Side-chain swaps in a nanobody against an archaeal nucleotidyltransferase domain

The target is an archaeal protein containing a polymerase beta nucleotidyltransferase domain. The site spans helices, a strand and a short loop, mixing aromatic and aliphatic side chains with charged ones.

Target sequence: MNKEKIEQDLEFLKSDEKVLSILVFGSTVKGNTNEKSDIDICIVAPEKKPWKVLKKIYSNVNTEKKNYDVHTFEELSLRLKHRVMENHTPIWIRNKRKLEEYFYKYRKLWQDQAKARGVA

Starting nanobody (VHH, 119 residues): QVQLQESGGGLVQPGGSLRLSCAASGFIIGDYKMYWVRQAPEKGLEWVSTIEPDDGTTYYKDSVKGRFTVSRDNAKNTLYLQMNSLKPEDAAQYYCARGFLSGGGFGYRGQGTQVTVSS

Backbone model:
């Protein structure tokens, strides 16, 4: 994985003050044996509508050619949000404190669900 | 690789019913907001319904409320659209999608399945 190339390809997102971070994370288990290894990119932008984030990326980047699978954090299930928060490579972070404050809400929600299931 | 495959379309009479299926591979369908969209001849893509990840809250275009039901089976990694009381205006190519864009685009969709309503 070439972090500098990914950052360069997504540079235009840095000018959008509503984008908090660009993260890379691993793919989850697939239902077939022919999985190709895409680069899973997660955009964290809590104050921007997910479809606007995606539209901007698809308008500026040939994601198919680059083998990018682009996600918005806000649209993910709590399970996948937790995976992204706990196991990612940061490409770019606007404000580390703001990102951790935003993540804290979901970490707490995850912990509360884990206690309810008795698996913690 | 992300793949979506729709099936279950066909020809029905007005008032009839169809159940569309969308088999997903390359991701866990319950982890994402999923969409049904449709395209009639010479028209743009039209949003039909949405199902949220986690609790599966659903939303519908006003003209299909009460007639269409979106659901998913996480064990089969499959999305469904139950269409009842079908009308001629429902005839279209139907697609399931991940990452629907306002203005008719989306990140991933299948090839679609044709629904035809005629007497």
């Amino acid at each position: 994985m070439n972090k500098e190339k990914i950052e360069q390809d997504l540079e235009f997102l840095k000018s959008d003050e509503k984008v908090l971070s660009i993260l890379v994370f691993g793919s989850t288990v697939k239902g077939n044996t022919n999985e190709k290894s895409d680069i899973d990119i997660c955009i964290v932008a809590p104050e921007k509508k997910p479809w606007k984030v995606l539209k901007k990326i698809y308008s500026n980047v040939n994601t198919e050619k680059k083998n990018y699978d682009v996600h918005t954090f806000e649209e993910l299930s709590l399970r996948l949000k937790h995976r992204v928060m706990e196991n990612h490579t940061p490409i770019w972070i606007r404000n580390k404190r703001k990102l951790e404050e935003y993540f804290y809400k979901y970490r707490k929600l995850w912990q509360d669900q884990a206690k309810a299931r008795g698996v913690a | 690789q992300v793949q979506l495959q729709e099936s279950g379309g066909g020809l029905v009479q007005p008032g009839g019913s169809l159940r569309l299926s969308c088999a997903a591979s390359g991701f866990i369908i319950g982890d994402y907001k999923m969409y049904w969209v449709r395209q009639a001849p010479e028209k743009g893509l039209e949003w039909v319904s949405t199902i949220e990840p986690d609790d599966g809250t659903t939303y519908y275009k006003d003209s299909v409320k009460g007639r269409f039901t979106v659901s998913r089976d996480n064990a089969k990694n499959t999305l469904y659209l139950q269409m009842n009381s079908l009308k001629p205006e429902d005839a279209a190519q139907y697609y399931c999608a991940r990452g629907f864009l306002s203005g008719g685009g989306f990140g991933y969709r299948g090839q679609g399945t044709q629904v035809t309503v005629s007497s």

Numbering is sequential along each chain and follows no antibody scheme. All structures and binding outcomes here are computed predictions, not measurements.

At the start, binder Asp31 in CDR1 hydrogen-bonds to target Ser77 and forms a salt bridge with target Arg79, while binder Tyr32 lies against target His71, Leu76 and Leu80. In CDR2, Pro53 and Asp54 meet target Ser77. In CDR3, Arg98 and Tyr108 engage target Asp69, and Leu101 rests on the target's helical patch of Trp51, Leu54, Lys55 and Tyr58.

The first design is G99A, and predicted binding improves over the starting sequence. This CDR3 position only grazes target Leu54 before and after, although binder Lys33 now leans on target Glu75. Direct contact explains little, so perhaps alanine helps by restricting the loop's flexibility. This design becomes the parent sequence, on which new swaps are made.

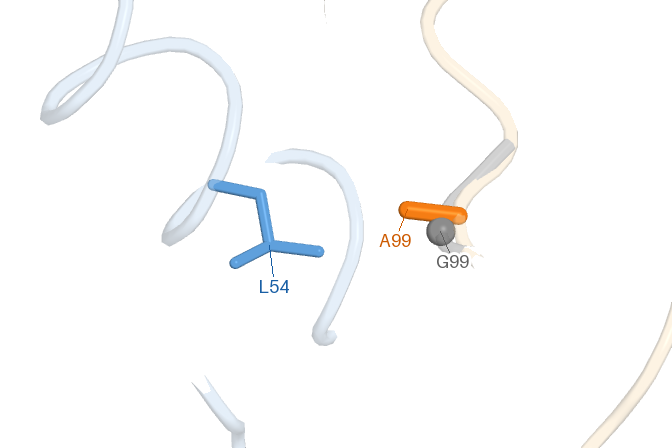
G99A beside target Leu54, with the old side chain gray, the new one orange and target residues blue. Only one of the repeated predictions is pictured each time, with dashes for its possible hydrogen bonds; the text goes by what most predictions agree on, which may be fewer bonds.

The binder bearing D54G is predicted to engage the target less tightly than the parent sequence does. Binder Asp54 sits against target Ser77 and hydrogen-bonds to the backbone of target Leu78. Glycine keeps only a faint touch on the serine, and binder Lys33 comes off target Glu75. A short carboxylate suits an exposed backbone amide near the start of a helix, which probably explains the cost. Asp54 stays.

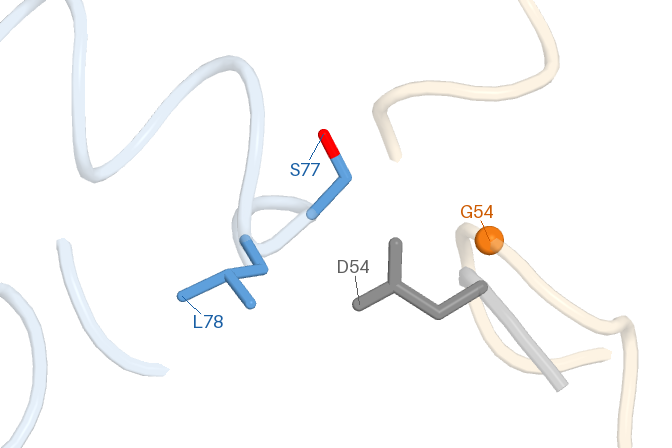
D54G with target Ser77 and Leu78.

Under D54G+F106Y+G107A, the interface is expected to become weaker than that of the parent sequence. The bond to target Leu78 disappears again. In CDR3, Tyr106 lies against target Tyr58 as the phenylalanine does, and Ala107 gives up glycine's marginal contact with it. Losing the aspartate could suffice to explain this, and the other swaps do not rescue it. None is kept.

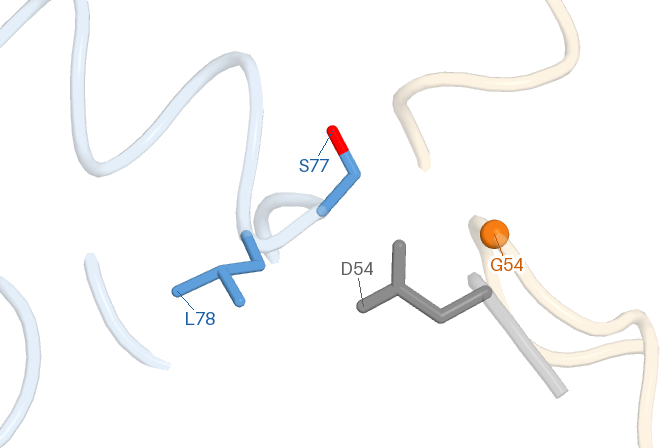
The D54G swap of this design, with target Ser77 and Leu78.

Carrying P53F+G107Y, the modelled complex appears far less stable than with the parent sequence. Binder Pro53 normally fits against target Leu76 and Ser77, and binder Gly107 skims target Tyr58. The variant cannot be placed reliably, so its contacts are unknown. Large rings could crowd the interface or reshape either loop, and both swaps are dropped.

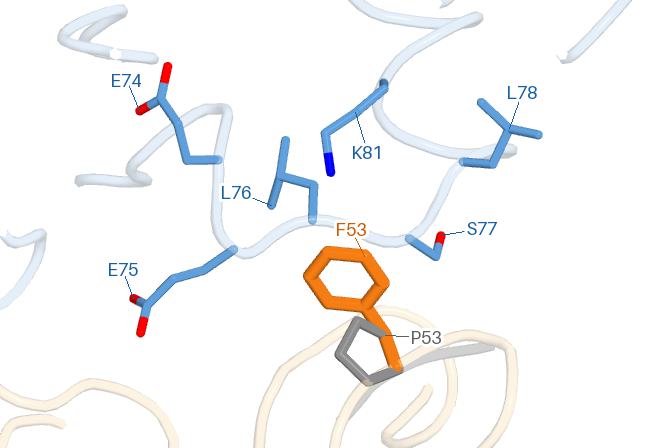
P53F laid onto the earlier design's pose, with target Glu74, Glu75, Leu76, Ser77, Leu78 and Lys81.

I28Q+D54I, compared with the parent sequence, is predicted to reduce affinity sharply. Binder Ile28 has little contact to lose, just brushing target Arg79, whereas an isoleucine side chain at 54 cannot hydrogen-bond to target Leu78. I suspect the latter matters more, but the swaps come together and there is no trustworthy pose to inspect. The parent sequence stands.

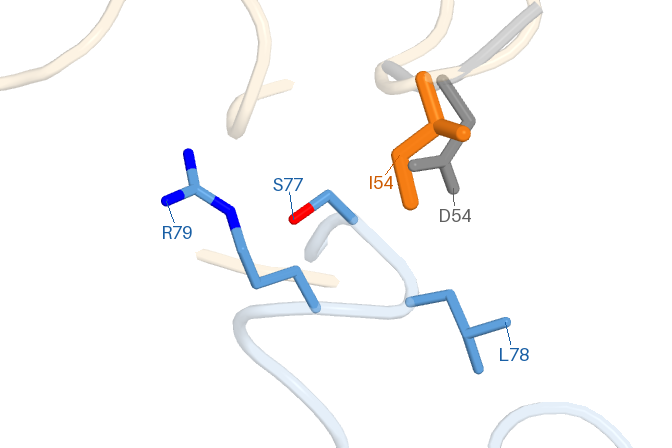
D54I laid onto the earlier design's pose, with target Ser77, Leu78 and Arg79.

The variant P53G+S102D+F106R gives a large loss of predicted affinity. It removes the binder's proline from target Leu76 and Ser77 and its phenylalanine from target Tyr58, and puts a charge where binder Ser102 lightly meets target Trp51 and Lys55. Its placement is uncertain, so a looser CDR2 and lost aromatic packing are only plausible causes. It is discarded.

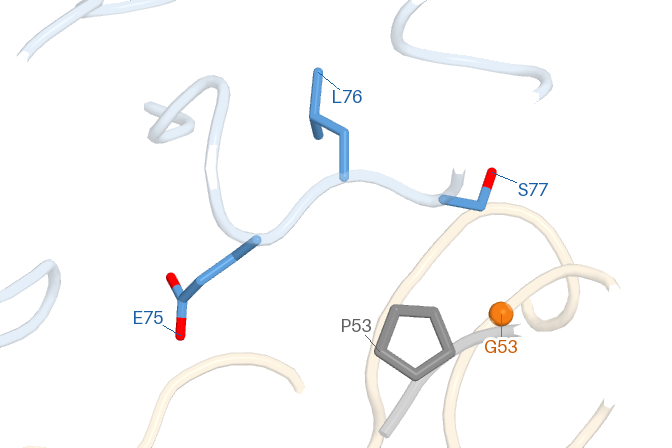
P53G with target Glu75, Leu76 and Ser77.

With Y32K+R98T, predicted binding deteriorates versus the parent sequence. Binder Lys32 still meets target His71, but lacks the tyrosine's hydrogen bond to it and its packing against target Leu76 and Leu80. Binder Thr98 cannot replace the arginine's salt bridge to target Asp69. Binder Asp31 also loses its bridge to target Arg79, and binder Tyr108 switches its hydrogen bond from target Asp69 to Asp38. Either swap could be responsible, and neither is retained.

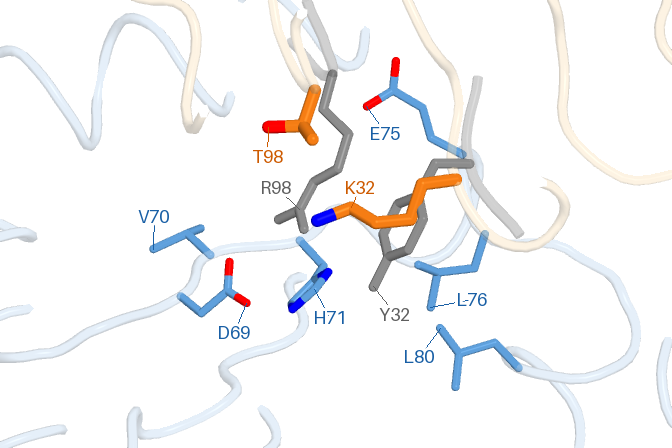
Y32K+R98T with target Asp69, Val70, His71, Glu75, Leu76 and Leu80.

The binder bearing G30S+K33G+F100S is expected to engage the target more tightly than the parent sequence does. Binder position 30 remains at the fringe of target Ser77. Binder Gly33 gives up the lysine's packing and salt bridge with target Glu75 but keeps the backbone hydrogen bond. Binder Ser100 settles against target His71, whereas the phenylalanine only grazes target Trp51.

The whole pose shifts, bringing binder Tyr35 against target Trp51 and Glu75, and framework Val37 against the same tryptophan. The price is the hydrogen bonds from binder Tyr32 and Tyr108 to target His71 and Asp69, and binder Leu101's contact with target Lys55. Smaller side chains may let the nanobody seat more closely, though no single swap can take the credit. All three enter the parent sequence.

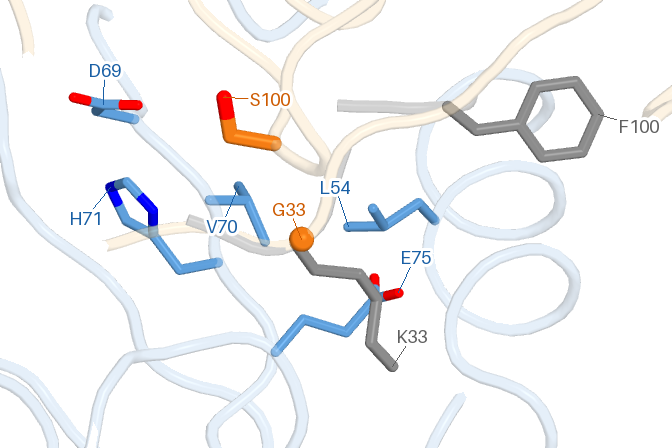
K33G+F100S, the old binder laid onto the new pose, with target Leu54, Asp69, Val70, His71 and Glu75.

Under I28F+E52R, the computed interface becomes weaker than that of the parent sequence. Binder position 28 has no lasting target contact either way. In CDR2, Arg52, unlike the glutamate, hydrogen-bonds to the backbone of target Glu74, but it also brings positive charge near target Lys81. Binder Leu101 loses its contact with target Thr63. These costs may outweigh the new bond, and the pair is set aside.

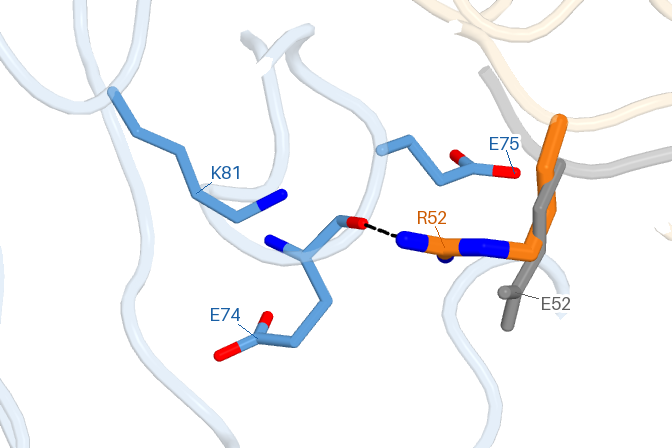
E52R with target Glu74, Glu75 and Lys81.

Carrying T50Y+P53Y+D54Q, the predicted complex appears much less stable than with the parent sequence. All three swaps enlarge CDR2 residues: Thr50 near target Glu75, Pro53 against target Glu75 through Ser77, and Asp54 bonded to target Leu78. No dependable pose emerges, but this stretch may lack room for the added bulk. Nothing is carried forward.

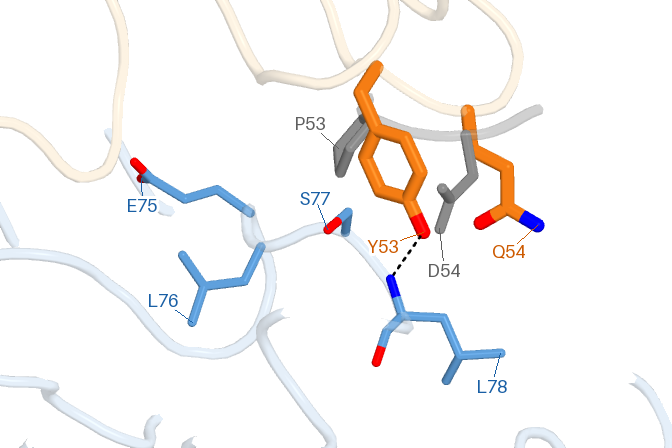
P53Y+D54Q with target Glu75, Leu76, Ser77 and Leu78.

Y35T+T50N+S100N, compared with the parent sequence, is predicted to reduce affinity greatly. Binder Tyr35 lies among target Trp51, Leu54 and Glu75, hydrogen-bonding to the glutamate and the tryptophan's backbone. Threonine is probably too short to do that. The asparagines might also disturb the fit near target Glu75 and His71, but the variant's position is too uncertain to tell. It is dropped.

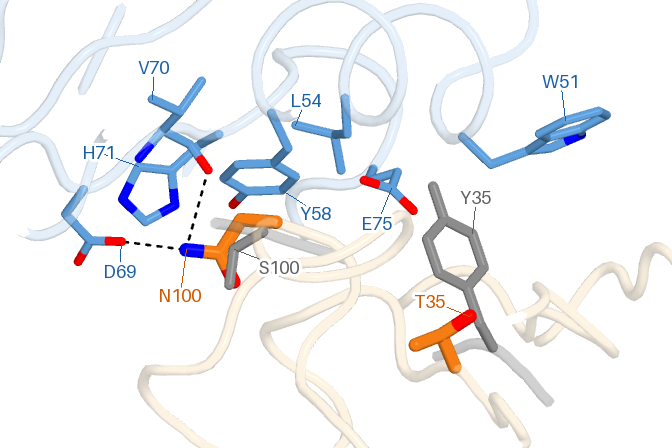
Y35T+S100N with target Trp51, Leu54, Tyr58, Asp69, Val70, His71 and Glu75.

The variant I29F+E52R brings a gain in predicted affinity over the parent sequence. Neither residue at binder position 29 contacts the target steadily. Binder Arg52, replacing an unengaged glutamate, now lies against target Glu74, with no close approach to target Lys81 evident. Since I28F+E52R goes the other way, the accompanying swap seems to matter, perhaps by shaping CDR1, though the contacts do not show how. Both swaps join the parent sequence.

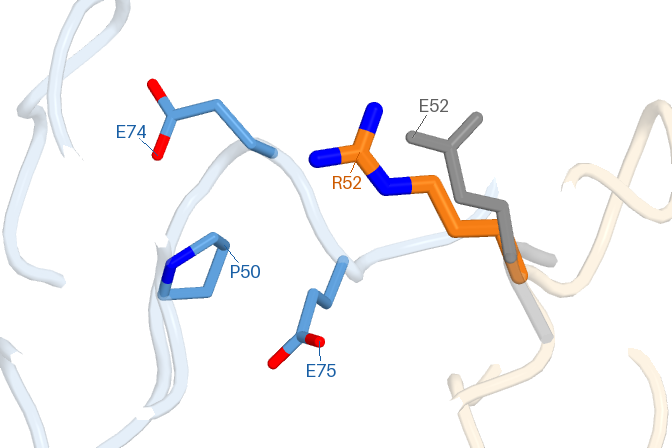
E52R with target Pro50, Glu74 and Glu75.

With S30N+D31Y+Y35L, predicted binding deteriorates severely versus the parent sequence. Binder Asn30, like the serine, just skims target Ser77. Binder Tyr31 keeps the backbone bond to that residue, lies along target Arg79, Leu80 and Arg83, and hydrogen-bonds to the last, but loses the aspartate's salt bridge and side-chain bond to Ser77. Binder Leu35 scarcely reaches target Trp51 and loses target Leu54 and Glu75. The new contacts apparently cannot repay these losses, and the design is discarded.

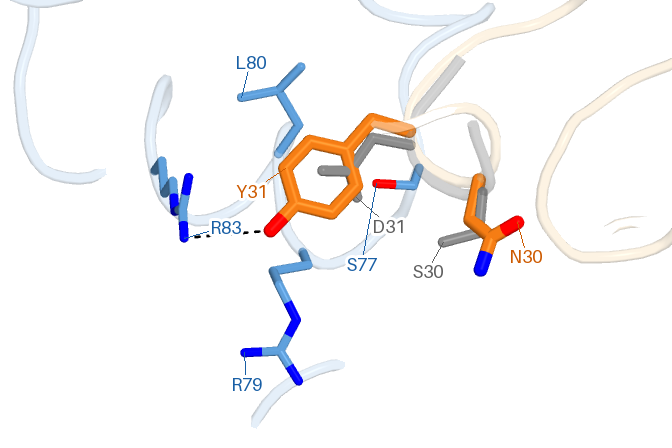
S30N+D31Y with target Ser77, Arg79, Leu80 and Arg83.

The binder bearing Y32H is predicted to engage the target about as tightly as the parent sequence does. The tyrosine's packing against target His71, Leu76 and Leu80 becomes glancing contact with those residues and Glu75. In this pose a smaller ring seems sufficient, but without a gain the binder keeps Tyr32.

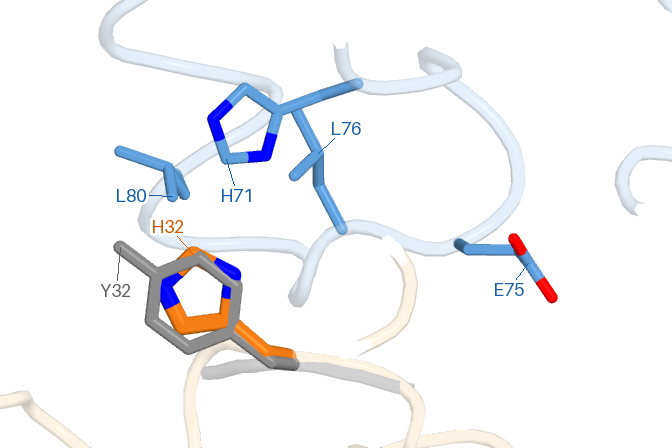
Y32H with target His71, Glu75, Leu76 and Leu80.

Under S30N alone, the modelled interface becomes neither clearly stronger nor weaker. Both side chains sit at the edge of target Ser77, and the parent sequence keeps serine. This points to D31Y, Y35L or both as the likely trouble in S30N+D31Y+Y35L.

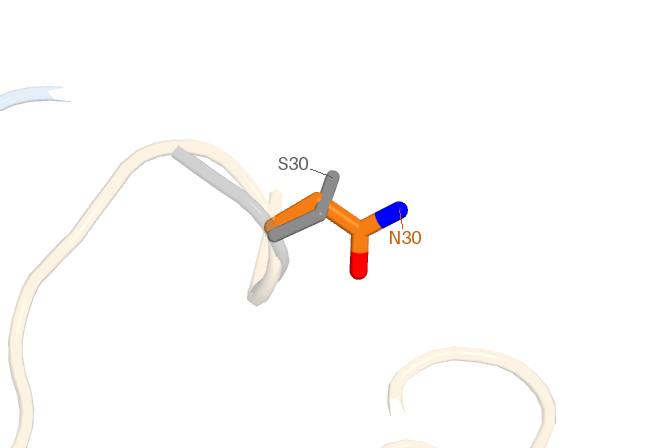
S30N, with no target residue close enough to be drawn.

Carrying I28V+D31Y+G104I, the computed complex appears far less stable than with the parent sequence. Binder Val28 loses a faint contact with target Arg79, and Ile104 in CDR3 loses similar ones with target Tyr58, Thr63 and Glu64. Binder Tyr31 holds target Ser77 through its backbone and lies against target Arg79 and Leu80, again without the salt bridge. Binder Ser102 gains hydrogen bonds to target Asp69, while binder Phe106 leaves target Trp51. D31Y is a recurring suspect, although it is never tested alone. These swaps are not kept.

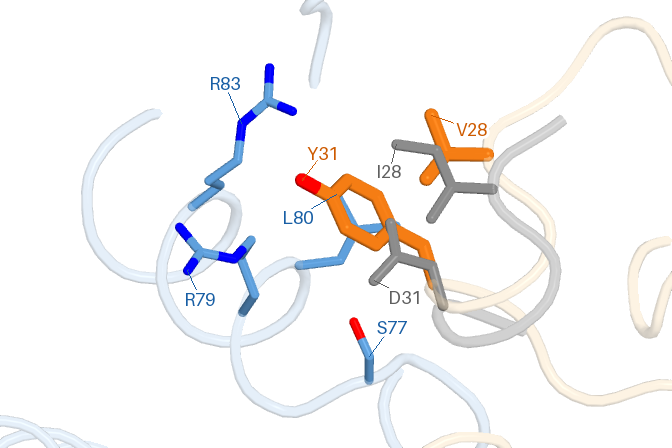
I28V+D31Y with target Ser77, Arg79, Leu80 and Arg83.

The best design overall is therefore I29F+G30S+K33G+E52R+G99A+F100S, predicted to bind far better than the start, with a confidently modelled interface.

Final sequence: QVQLQESGGGLVQPGGSLRLSCAASGFIFSDYGMYWVRQAPEKGLEWVSTIRPDDGTTYYKDSVKGRFTVSRDNAKNTLYLQMNSLKPEDAAQYYCARASLSGGGFGYRGQGTQVTVSS

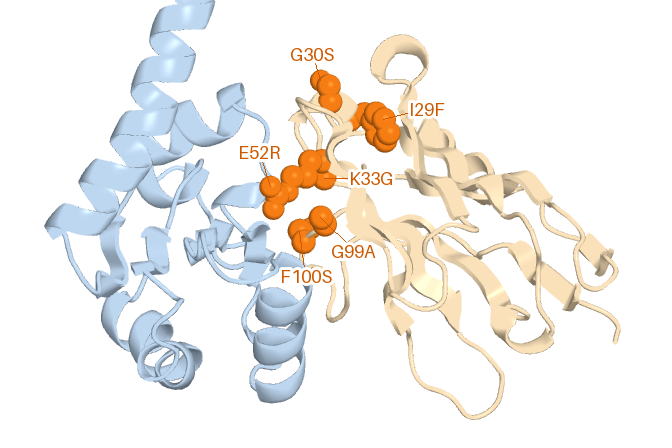
The whole final complex, with the target pale blue, the binder pale orange and side chains that differ from the start as orange spheres.

The predictions favor a binder that holds the target's Ser77 to Arg79 stretch with short acidic side chains, Asp31 and Asp54, with compact Pro53 alongside. They favor a hydrophobic cover for the target's Trp51 to Tyr58 patch, made of binder Tyr35, Leu101 and Phe106 with framework Val37 and Trp47. Binder Tyr35 also hydrogen-bonds to target Glu75, binder Leu101 pairs backbones with target Val70, and binder Arg98 bridges to target Asp69.

On the binder, small residues at 33, 99 and 100 suit the modelled fit, and Arg52 is favored in company with Phe29. Position 30 accepts serine or asparagine, and position 32 tyrosine or histidine. Mostly on the evidence of combined swaps, the predictions argue against removing either aspartate, shortening Tyr35 or Arg98, and replacing Pro53 with glycine or an aromatic ring.